# Side-chain preferences of a minibinder against a halobacterial UspA domain

## The target and its site

The target is a UspA domain protein from Halobacteria, a member of the universal stress protein family, and the sequence used may represent only one domain of it. The binding site comprises a β-strand near its C-terminus, the neighbouring helices and the N-terminal segment. The binder is a 70-residue minibinder.

Target sequence: MTDLLQRTLVPVKNSDDAIATCTALADYLDGDTKLVAILHVAEQTEGYMDHASPEALRERANELFALCGKQLDESLPVRTELRFGTDVVEEIAEAAVELDVDAIVFRPCSERRLTDLLSGDAERRLLRNAPCPVVTLSDDGGVSEVSA

Starting binder sequence: SSKKITEIEAFNVDGLLIIEFKDKNGKVLLAVKLRPPPVSELTIPGYSLEIIPYYDENGEEKWKVIIRKN

Folding the sequences together gives this model.
């Protein structure tokens, strides 16, 4: 029997992804959680060099990882991973295999803007290539109740 | 949480099995999307899922899901 949320891969592109995805995921995690692998892919465009230094890219990634960590219980087994590549979907699929995750938790399906320049649905490409189930969570999980 | 799952629906779309966990208004709170396994048992918090293959009248492989609340 596979518990789909025991070992998760959580791709995050930006601060909004980091906050929304990790906030939504936190409601489904508990003491049985074995891995939360937060992944950022620093995208390299073919024919262009990214002018940001490796140190600057790592610093940005660390900022995203810290935002994710703020949404998650500090007792959870969080791992952070920075990868470089020209194909974000391929990097996600490779990480999922390498980290032996049970599921990829993809950003909320209510995203309205294109996630890349000209290509189609990144979710569709991921579902075609993923070695494990893809889980999407609602980003409409806001609660108006008072927090302590 | 303010989210409460009251309905679970599973269906086949273009060779994928999609399982939607919905609230009372039909809003999808969580969706599990996967390429169909031949036989599989999965759990998600609160639910156990059993995925069973079958062949439709055209001989195409489809999947049904048995869902148990834990």
């Amino acid at each position: 029997m596979t518990d789909l949320l025991q070992r998760t891969l959580v791709p995050v592109k930006n601060s909004d992804d980091a906050i929304a995805t990790c906030t939504a995921l936190a409601d489904y995690l508990d003491g049985d959680t074995k891995l939360v692998a937060i992944l950022h892919v620093a995208e390299q465009t073919e024919g262009y060099m990214d002018h940001a230094s490796p140190e600057a890219l790592r610093e940005r990634a660390n900022e995203l990882f810290a935002l994710c960590g703020k949404q998650l219980d500090e007792s959870l087994p969080v791992r952070t991973e920075l990868r470089f590549g020209t194909d974000v979907v391929e990097e996600i699929a490779e990480a999922a295999v390498e980290l032996d995750v049970d599921a990829i938790v993809f950003r909320p399906c209510s995203e309205r803007r294109l996630t890349d320049l000209l290509s189609g649905d990144a979710e569709r490409r991921l579902l075609r290539n993923a070695p494990c189930p893809v889980v999407t969570l609602s980003d409409d999980g806001g609660v108006s109740e008072v927090s302590a | 949480s303010s989210k409460k799952i009251t309905e679970i629906e599973a269906f086949n779309v273009d060779g994928l099995l999609i399982i939607e966990f919905k609230d009372k208004n039909g809003k999808v709170l969580l969706a599990v999307k996967l390429r169909p396994p031949p036989v599989s048992e999965l759990t998600i918090p609160g639910y156990s899922l059993e995925i069973i293959p079958y062949y439709d009248e055209n001989g195409e492989e489809k999947w049904k899901v048995i869902i148990r609340k834990n």

All structures and binding effects described here are inferred by computation, not observed in experiments.

In the starting model, binder strand 3 pairs with the target strand running from V134 to S138, while binder strand 4 forms backbone hydrogen bonds with target T2 and L4. Each design applies one or more mutations to the working design, the best sequence up to that point, and is compared with it.

## The paired strands and their surroundings

The first mutation is L30→K. This leucine in binder strand 3 rests against target Y28, V135 and L137. Predicted binding is greatly reduced, and no reliable bound arrangement emerges. The likely cause is that lysine brings a charge into a largely nonpolar patch, where shedding water is costly.

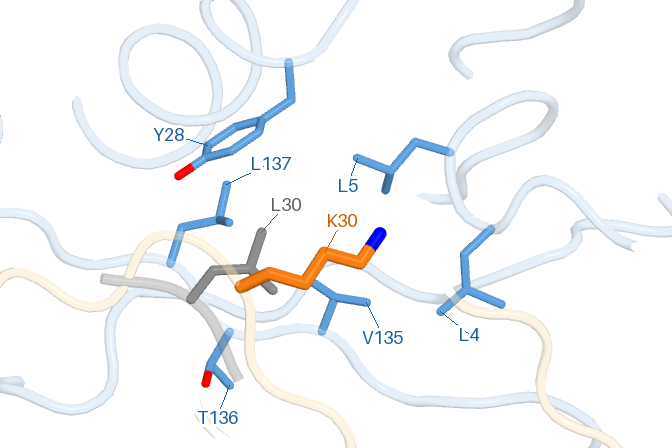
L30→K laid onto the earlier design's pose near target Y28, V135 and L137, with the old side chain in gray, the new one in orange and target residues in blue. Throughout, dashed lines are the polar contacts of just the one model drawn; some don't hold up in repeat predictions, and the text doesn't count them.

L30→R replaces the same leucine, again at target Y28, V135 and L137. This design also underperforms in silico by a wide margin, and its placement on the target is uncertain. Arginine spreads its charge over a flat group that can stack on aromatic rings, but the patch appears to accept it no more readily than lysine.

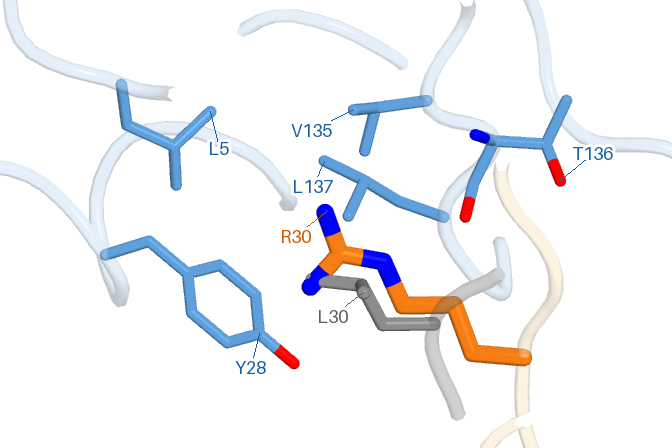
L30→R laid onto the earlier design's pose, with target Y28, V135 and L137.

In binder strand 4, T43→N alters a residue that touches target M1 and forms backbone hydrogen bonds with T2 and L4. Predicted binding is essentially unchanged. Asparagine keeps all of these contacts, probably because the hydrogen bonds belong to the main chain and ask little of the side chain. The threonine stays.

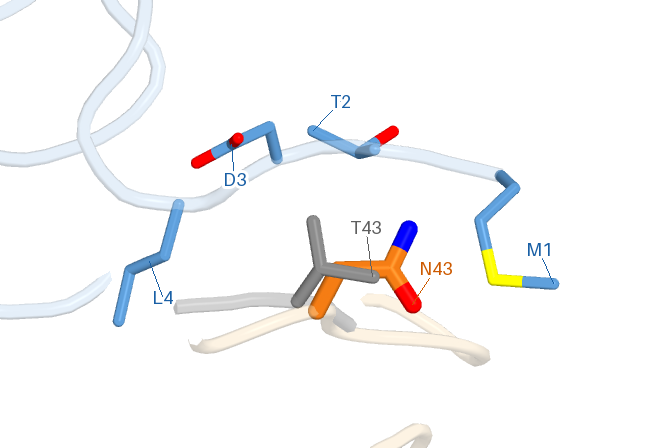
T43→N beside target M1, T2, D3 and L4.

L16→I changes a residue of binder strand 2 that lies against L127 in a target helix. The design performs about as well in silico as the working design and is not adopted. Isoleucine only grazes target L118 and L127, so the leucine's closer contact seems to contribute little at this stage.

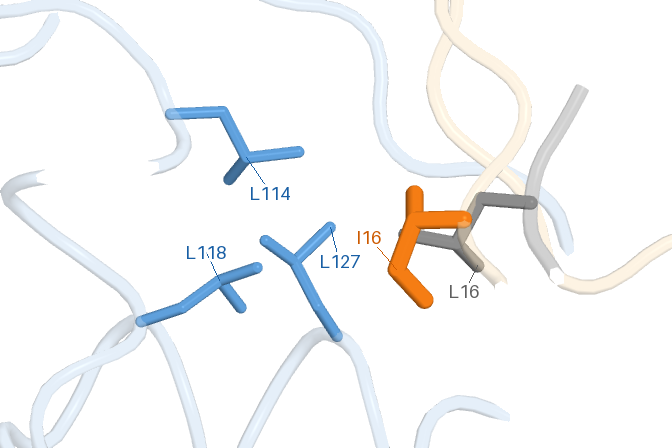
L16→I with target L114, L118 and L127.

The mutation L42→D falls in binder strand 4, where the leucine meets target L4. Predicted binding is reduced, and the complex cannot be modelled with confidence. Aspartate is short, charged and poorly suited to β-strands, so it may both forfeit a hydrophobic contact and unsettle the strand that holds the target's N-terminus.

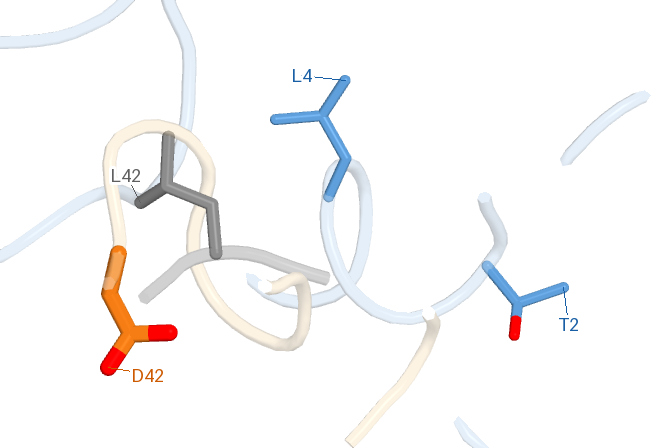
L42→D near target T2 and L4.

At the binder's own N-terminus, S2→K replaces a loop serine that touches target V143. Predicted binding is little affected. The lysine finds no consistent partner on the target, which suggests that this contact between chain ends is dispensable. The starting sequence remains the working design.

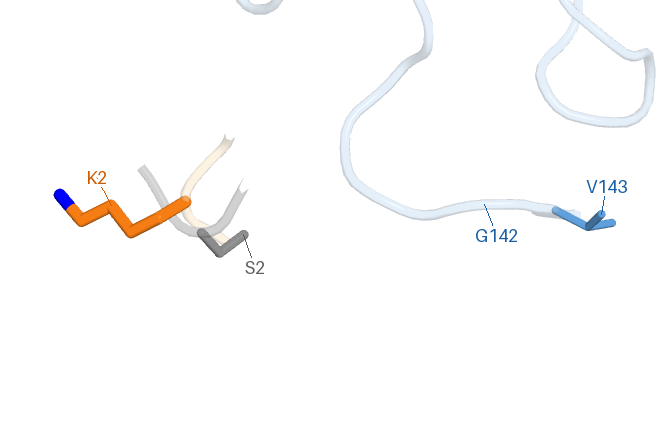
S2→K near target G142 and V143.

## Strand 3 and the adjoining loops

One design combines V28→A, A31→V and K33→E. Binder V28, in a loop, brushes target S138, and binder A31 pairs through its backbone with target T136. Binder K33 forms a salt bridge with target E123, lies against L127 and shares a backbone hydrogen bond with V134. The combination underperforms in silico. Its listed contacts persist except for the salt bridge. A glutamate near target E123 could be repelled, but the other two mutations may share responsibility.

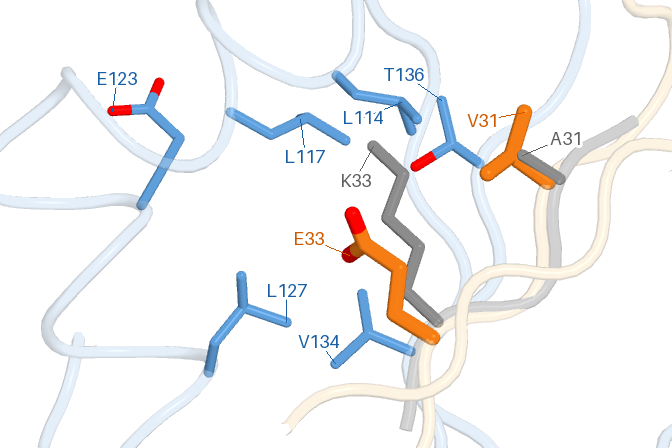
K33→E and A31→V with target L114, E123, L127, V134 and T136.

K33→I on its own changes the lysine that contacts target E123, L127 and V134. Predicted binding is improved, and this becomes the working design. Isoleucine gives up the salt bridge, keeps the L127 contact and the backbone bond, and adds side-chain packing against V134. Elsewhere, binder K3 reaches target D140, and the backbone of binder D14 bonds to target R128. A β-branched hydrophobic residue plausibly suits both the strand and its nonpolar neighbours. Loss of the salt bridge is therefore unlikely, by itself, to explain the preceding result.

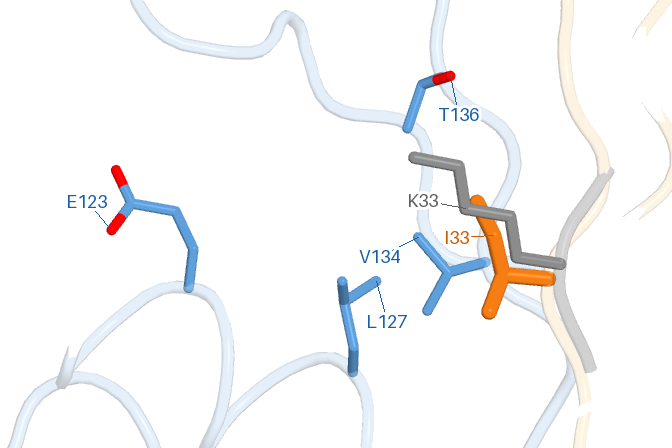
K33→I among target E123, L127, V134 and T136.

The mutations E20→S, L29→Y and I33→M are made together. Binder E20, in strand 2, lies against target L114, binder L29 forms a backbone bond with target S138, and binder I33 contacts target L127 and V134. Predicted binding is reduced, so the working design stands. Serine scarcely reaches L114, tyrosine retains the backbone bond, and methionine extends its contacts to target L117 and T136. Binder L16 also gains contact with target L127. Wider contact evidently does not guarantee a better prediction. Methionine's flexibility or the weakened L114 contact may be costly, but neither is isolated.

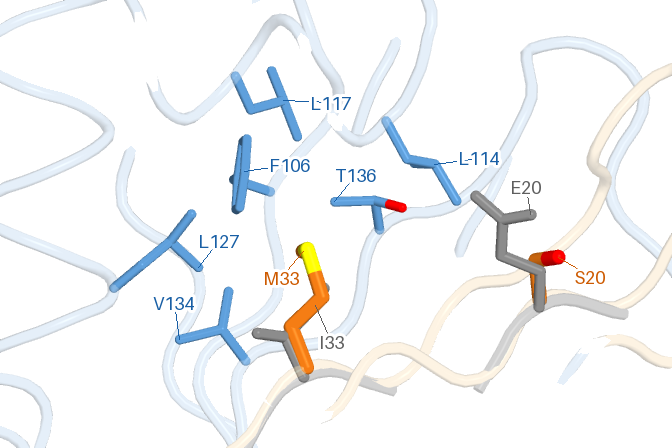
I33→M and E20→S with target L114, L117, L127, V134 and T136.

Another design introduces R35→Y, P45→L and E50→N. Binder R35, in the loop after strand 3, hydrogen bonds to the backbone of target R128, which brings two positive charges close together. Binder P45, also in a loop, touches target L5 and Y28, while E50 in strand 5 has no persistent target contact. This design strongly outperforms the working design in silico, and all three mutations are carried forward.

Tyrosine both hydrogen bonds to target R128 and lies against it, L45 contacts target Y28, and N50 still has no regular partner. Binder V13, L16 and I44 gain contacts with target T115, L127 and L5, respectively. Relief of charge repulsion is a plausible contribution, as is a backbone freed from proline, but the gain belongs to the set.

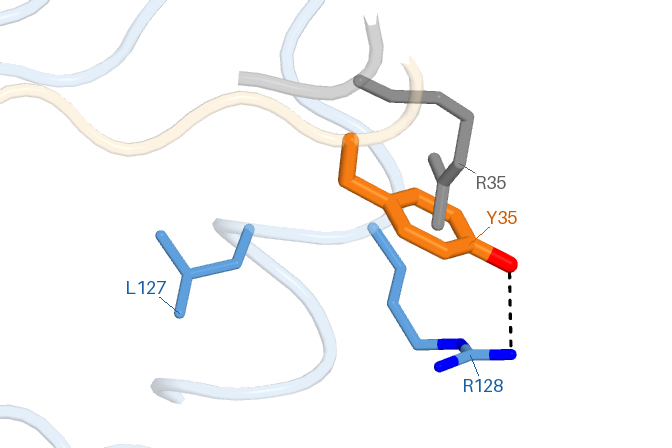
R35→Y beside target L127 and R128.

L30→V returns to the binder leucine that sits against target Y28, V135 and L137. Predicted binding is about the same, and leucine is retained. Valine keeps Y28 and L137 but loses V135, which binder I44 now touches. Binder I33 gains contact with target V134, and binder V13 loses target T115. Taken with the lysine and arginine designs, this suggests that nonpolar character matters more at position 30 than exact size.

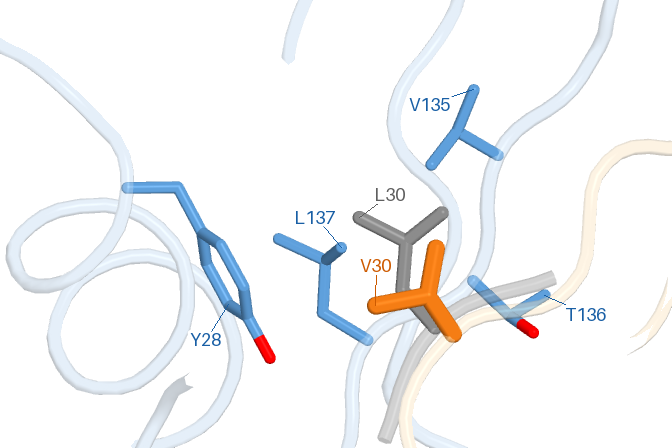
L30→V with target Y28, V135, T136 and L137.

V28→I, I33→L and Y35→R are applied as a group. Binder V28 lightly touches target S138, binder I33 contacts target L127 and the V134 backbone, and binder Y35 engages target R128. There is no appreciable change in predicted binding, and none of the three is kept. I28 meets target R113, L33 additionally reaches target L114 and L118, and R35 again bonds to the R128 backbone.

The surroundings also shift. Binder E20 exchanges target L114 for a salt bridge with R113, binder I18 takes up L114, and binder K22 approaches the like charge of R113. Binder V13 and L16 lose their contacts with target T115 and L127. These changes may offset one another, but the tolerated return of arginine cautions against crediting Y35 alone for the earlier gain.

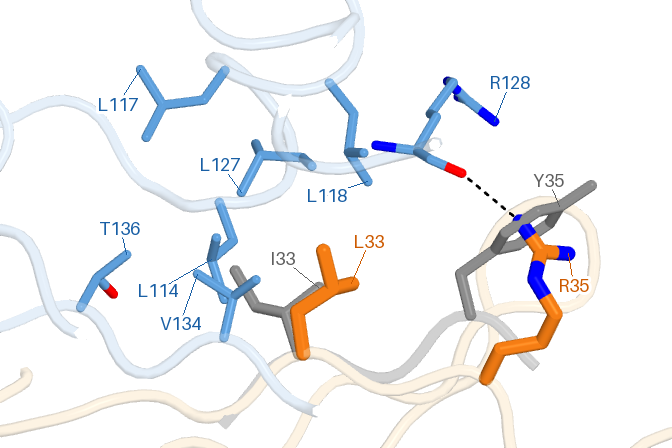
I33→L and Y35→R with target L114, L118, L127, R128 and V134.

## The helical face and the rim

L16→F changes the binder strand 2 leucine, which now lies against target L118 and L127. The design outperforms its parent in silico and becomes the working design. Phenylalanine preserves both contacts and also reaches target R128. Its broad ring probably covers more of this helical surface than leucine or isoleucine can, although isoleucine was examined in an earlier background.

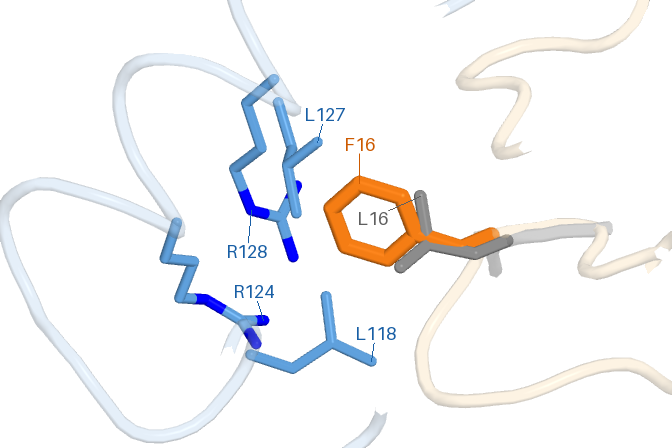
L16→F with target L118, R124, L127 and R128.

The combination I33→L, L34→F and L45→H alters binder residues that contact, respectively, target L127 and the V134 backbone, target P133, and target Y28. Predicted binding holds roughly level, and the working design is kept. Each replacement retains its predecessor's partners, and binder V32 gains contact with target V135. These positions seem to allow some variation in shape, at least in this combination.

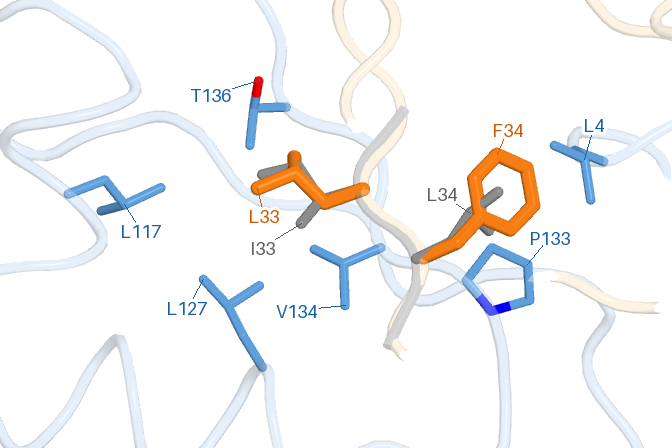
I33→L and L34→F with target L4, L127, P133 and V134.

T43→S removes a methyl group from the binder residue that touches target M1 and pairs with the T2 and L4 backbone. The design performs comparably in silico and is not taken forward. Serine keeps those contacts and adds a hydrogen bond to target D3. Binder S48 also reaches target M1, and the backbone of binder L29 bonds to target S138. The new bond to D3 may gain little because it replaces bonds to water.

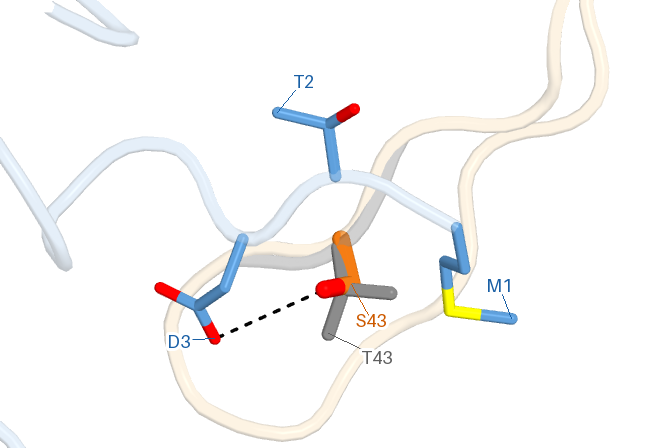
T43→S beside target M1, T2 and D3.

K3→P and F11→Y are combined with T43→S. Binder K3, in the N-terminal loop, now forms a salt bridge with target D27. Binder F11, in strand 1, has no stable target contact, and binder T43 holds target M1, T2 and L4 as before. Predicted binding is effectively unchanged, so the set is not adopted. Proline rests against target D27 and Y28, and tyrosine skims target L114 and T115. Serine keeps the threonine's contacts and adds a bond to the T2 backbone, while binder S2 bonds to the backbone of target D27. These peripheral exchanges appear to have little net effect.

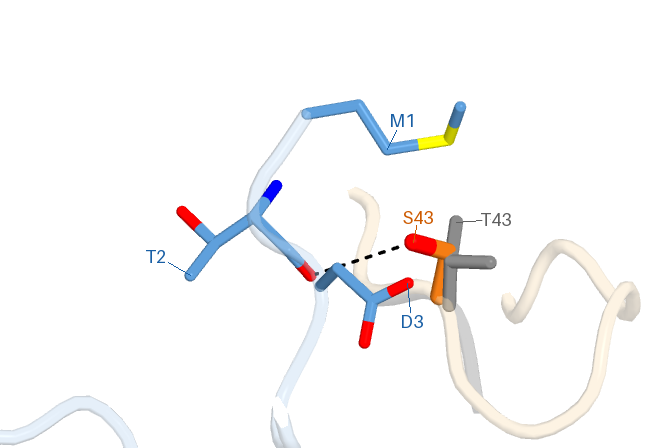
T43→S, as part of the combined design, with target M1, T2 and D3.

K3→P is also made alone, replacing the binder lysine paired with target D27. The design neither outperforms nor underperforms the working design appreciably in silico. Proline touches target Y28 and the salt bridge disappears, suggesting that the ion pair is either weak or readily offset by modest packing. The lysine stays.

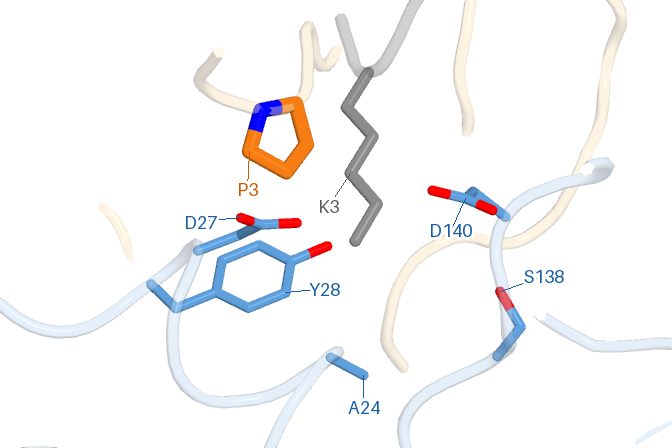
K3→P with target A24, D27 and Y28.

## The interface as a whole

The best design overall is the one established by L16→F, which also carries K33→I, R35→Y, P45→L and E50→N. Its predicted binding is greatly improved over the start, and its interface is modelled with confidence.

Final binder sequence: SSKKITEIEAFNVDGFLIIEFKDKNGKVLLAVILYPPPVSELTILGYSLNIIPYYDENGEEKWKVIIRKN

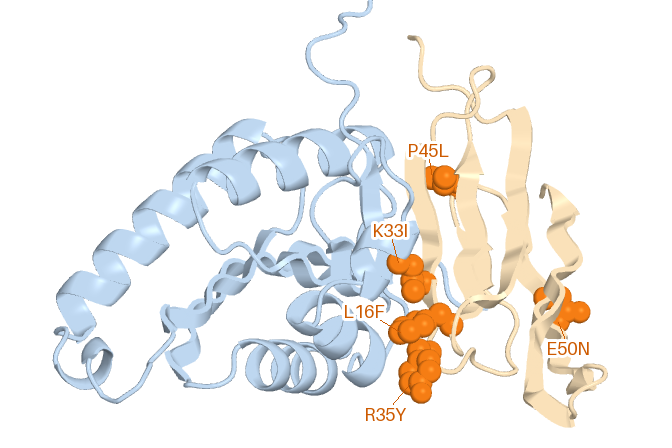
The whole final complex, with the target in pale blue, the binder in pale orange and side chains that differ from the start as orange spheres.

The predictions favor a binder that pairs strands with the target and surrounds that pairing with nonpolar contacts. Binder positions 29, 31 and 33 supply backbone bonds to target S138, T136 and V134, and position 43 does so for target T2 and L4, with threonine, serine or asparagine all tolerated. Position 30 calls for a hydrophobic side chain, leucine or valine, against target Y28 and L137. At position 42, leucine is preferred to aspartate against target L4, which binder V32 and I44 also contact.

On the helical face, the predictions favor isoleucine over lysine at binder position 33, with leucine tolerated in combination, and phenylalanine at position 16 against target L118, L127 and R128. Binder Y35 beside target R128 and binder L45 beside target Y28 are supported only as a set with N50. The clearest choices to avoid are lysine or arginine at position 30 and aspartate at position 42, while glutamate and methionine at position 33 are suspect only as members of underperforming combinations. The substitutions tried at binder positions 2, 3 and 43 offer little predicted benefit, even when they add hydrogen bonds.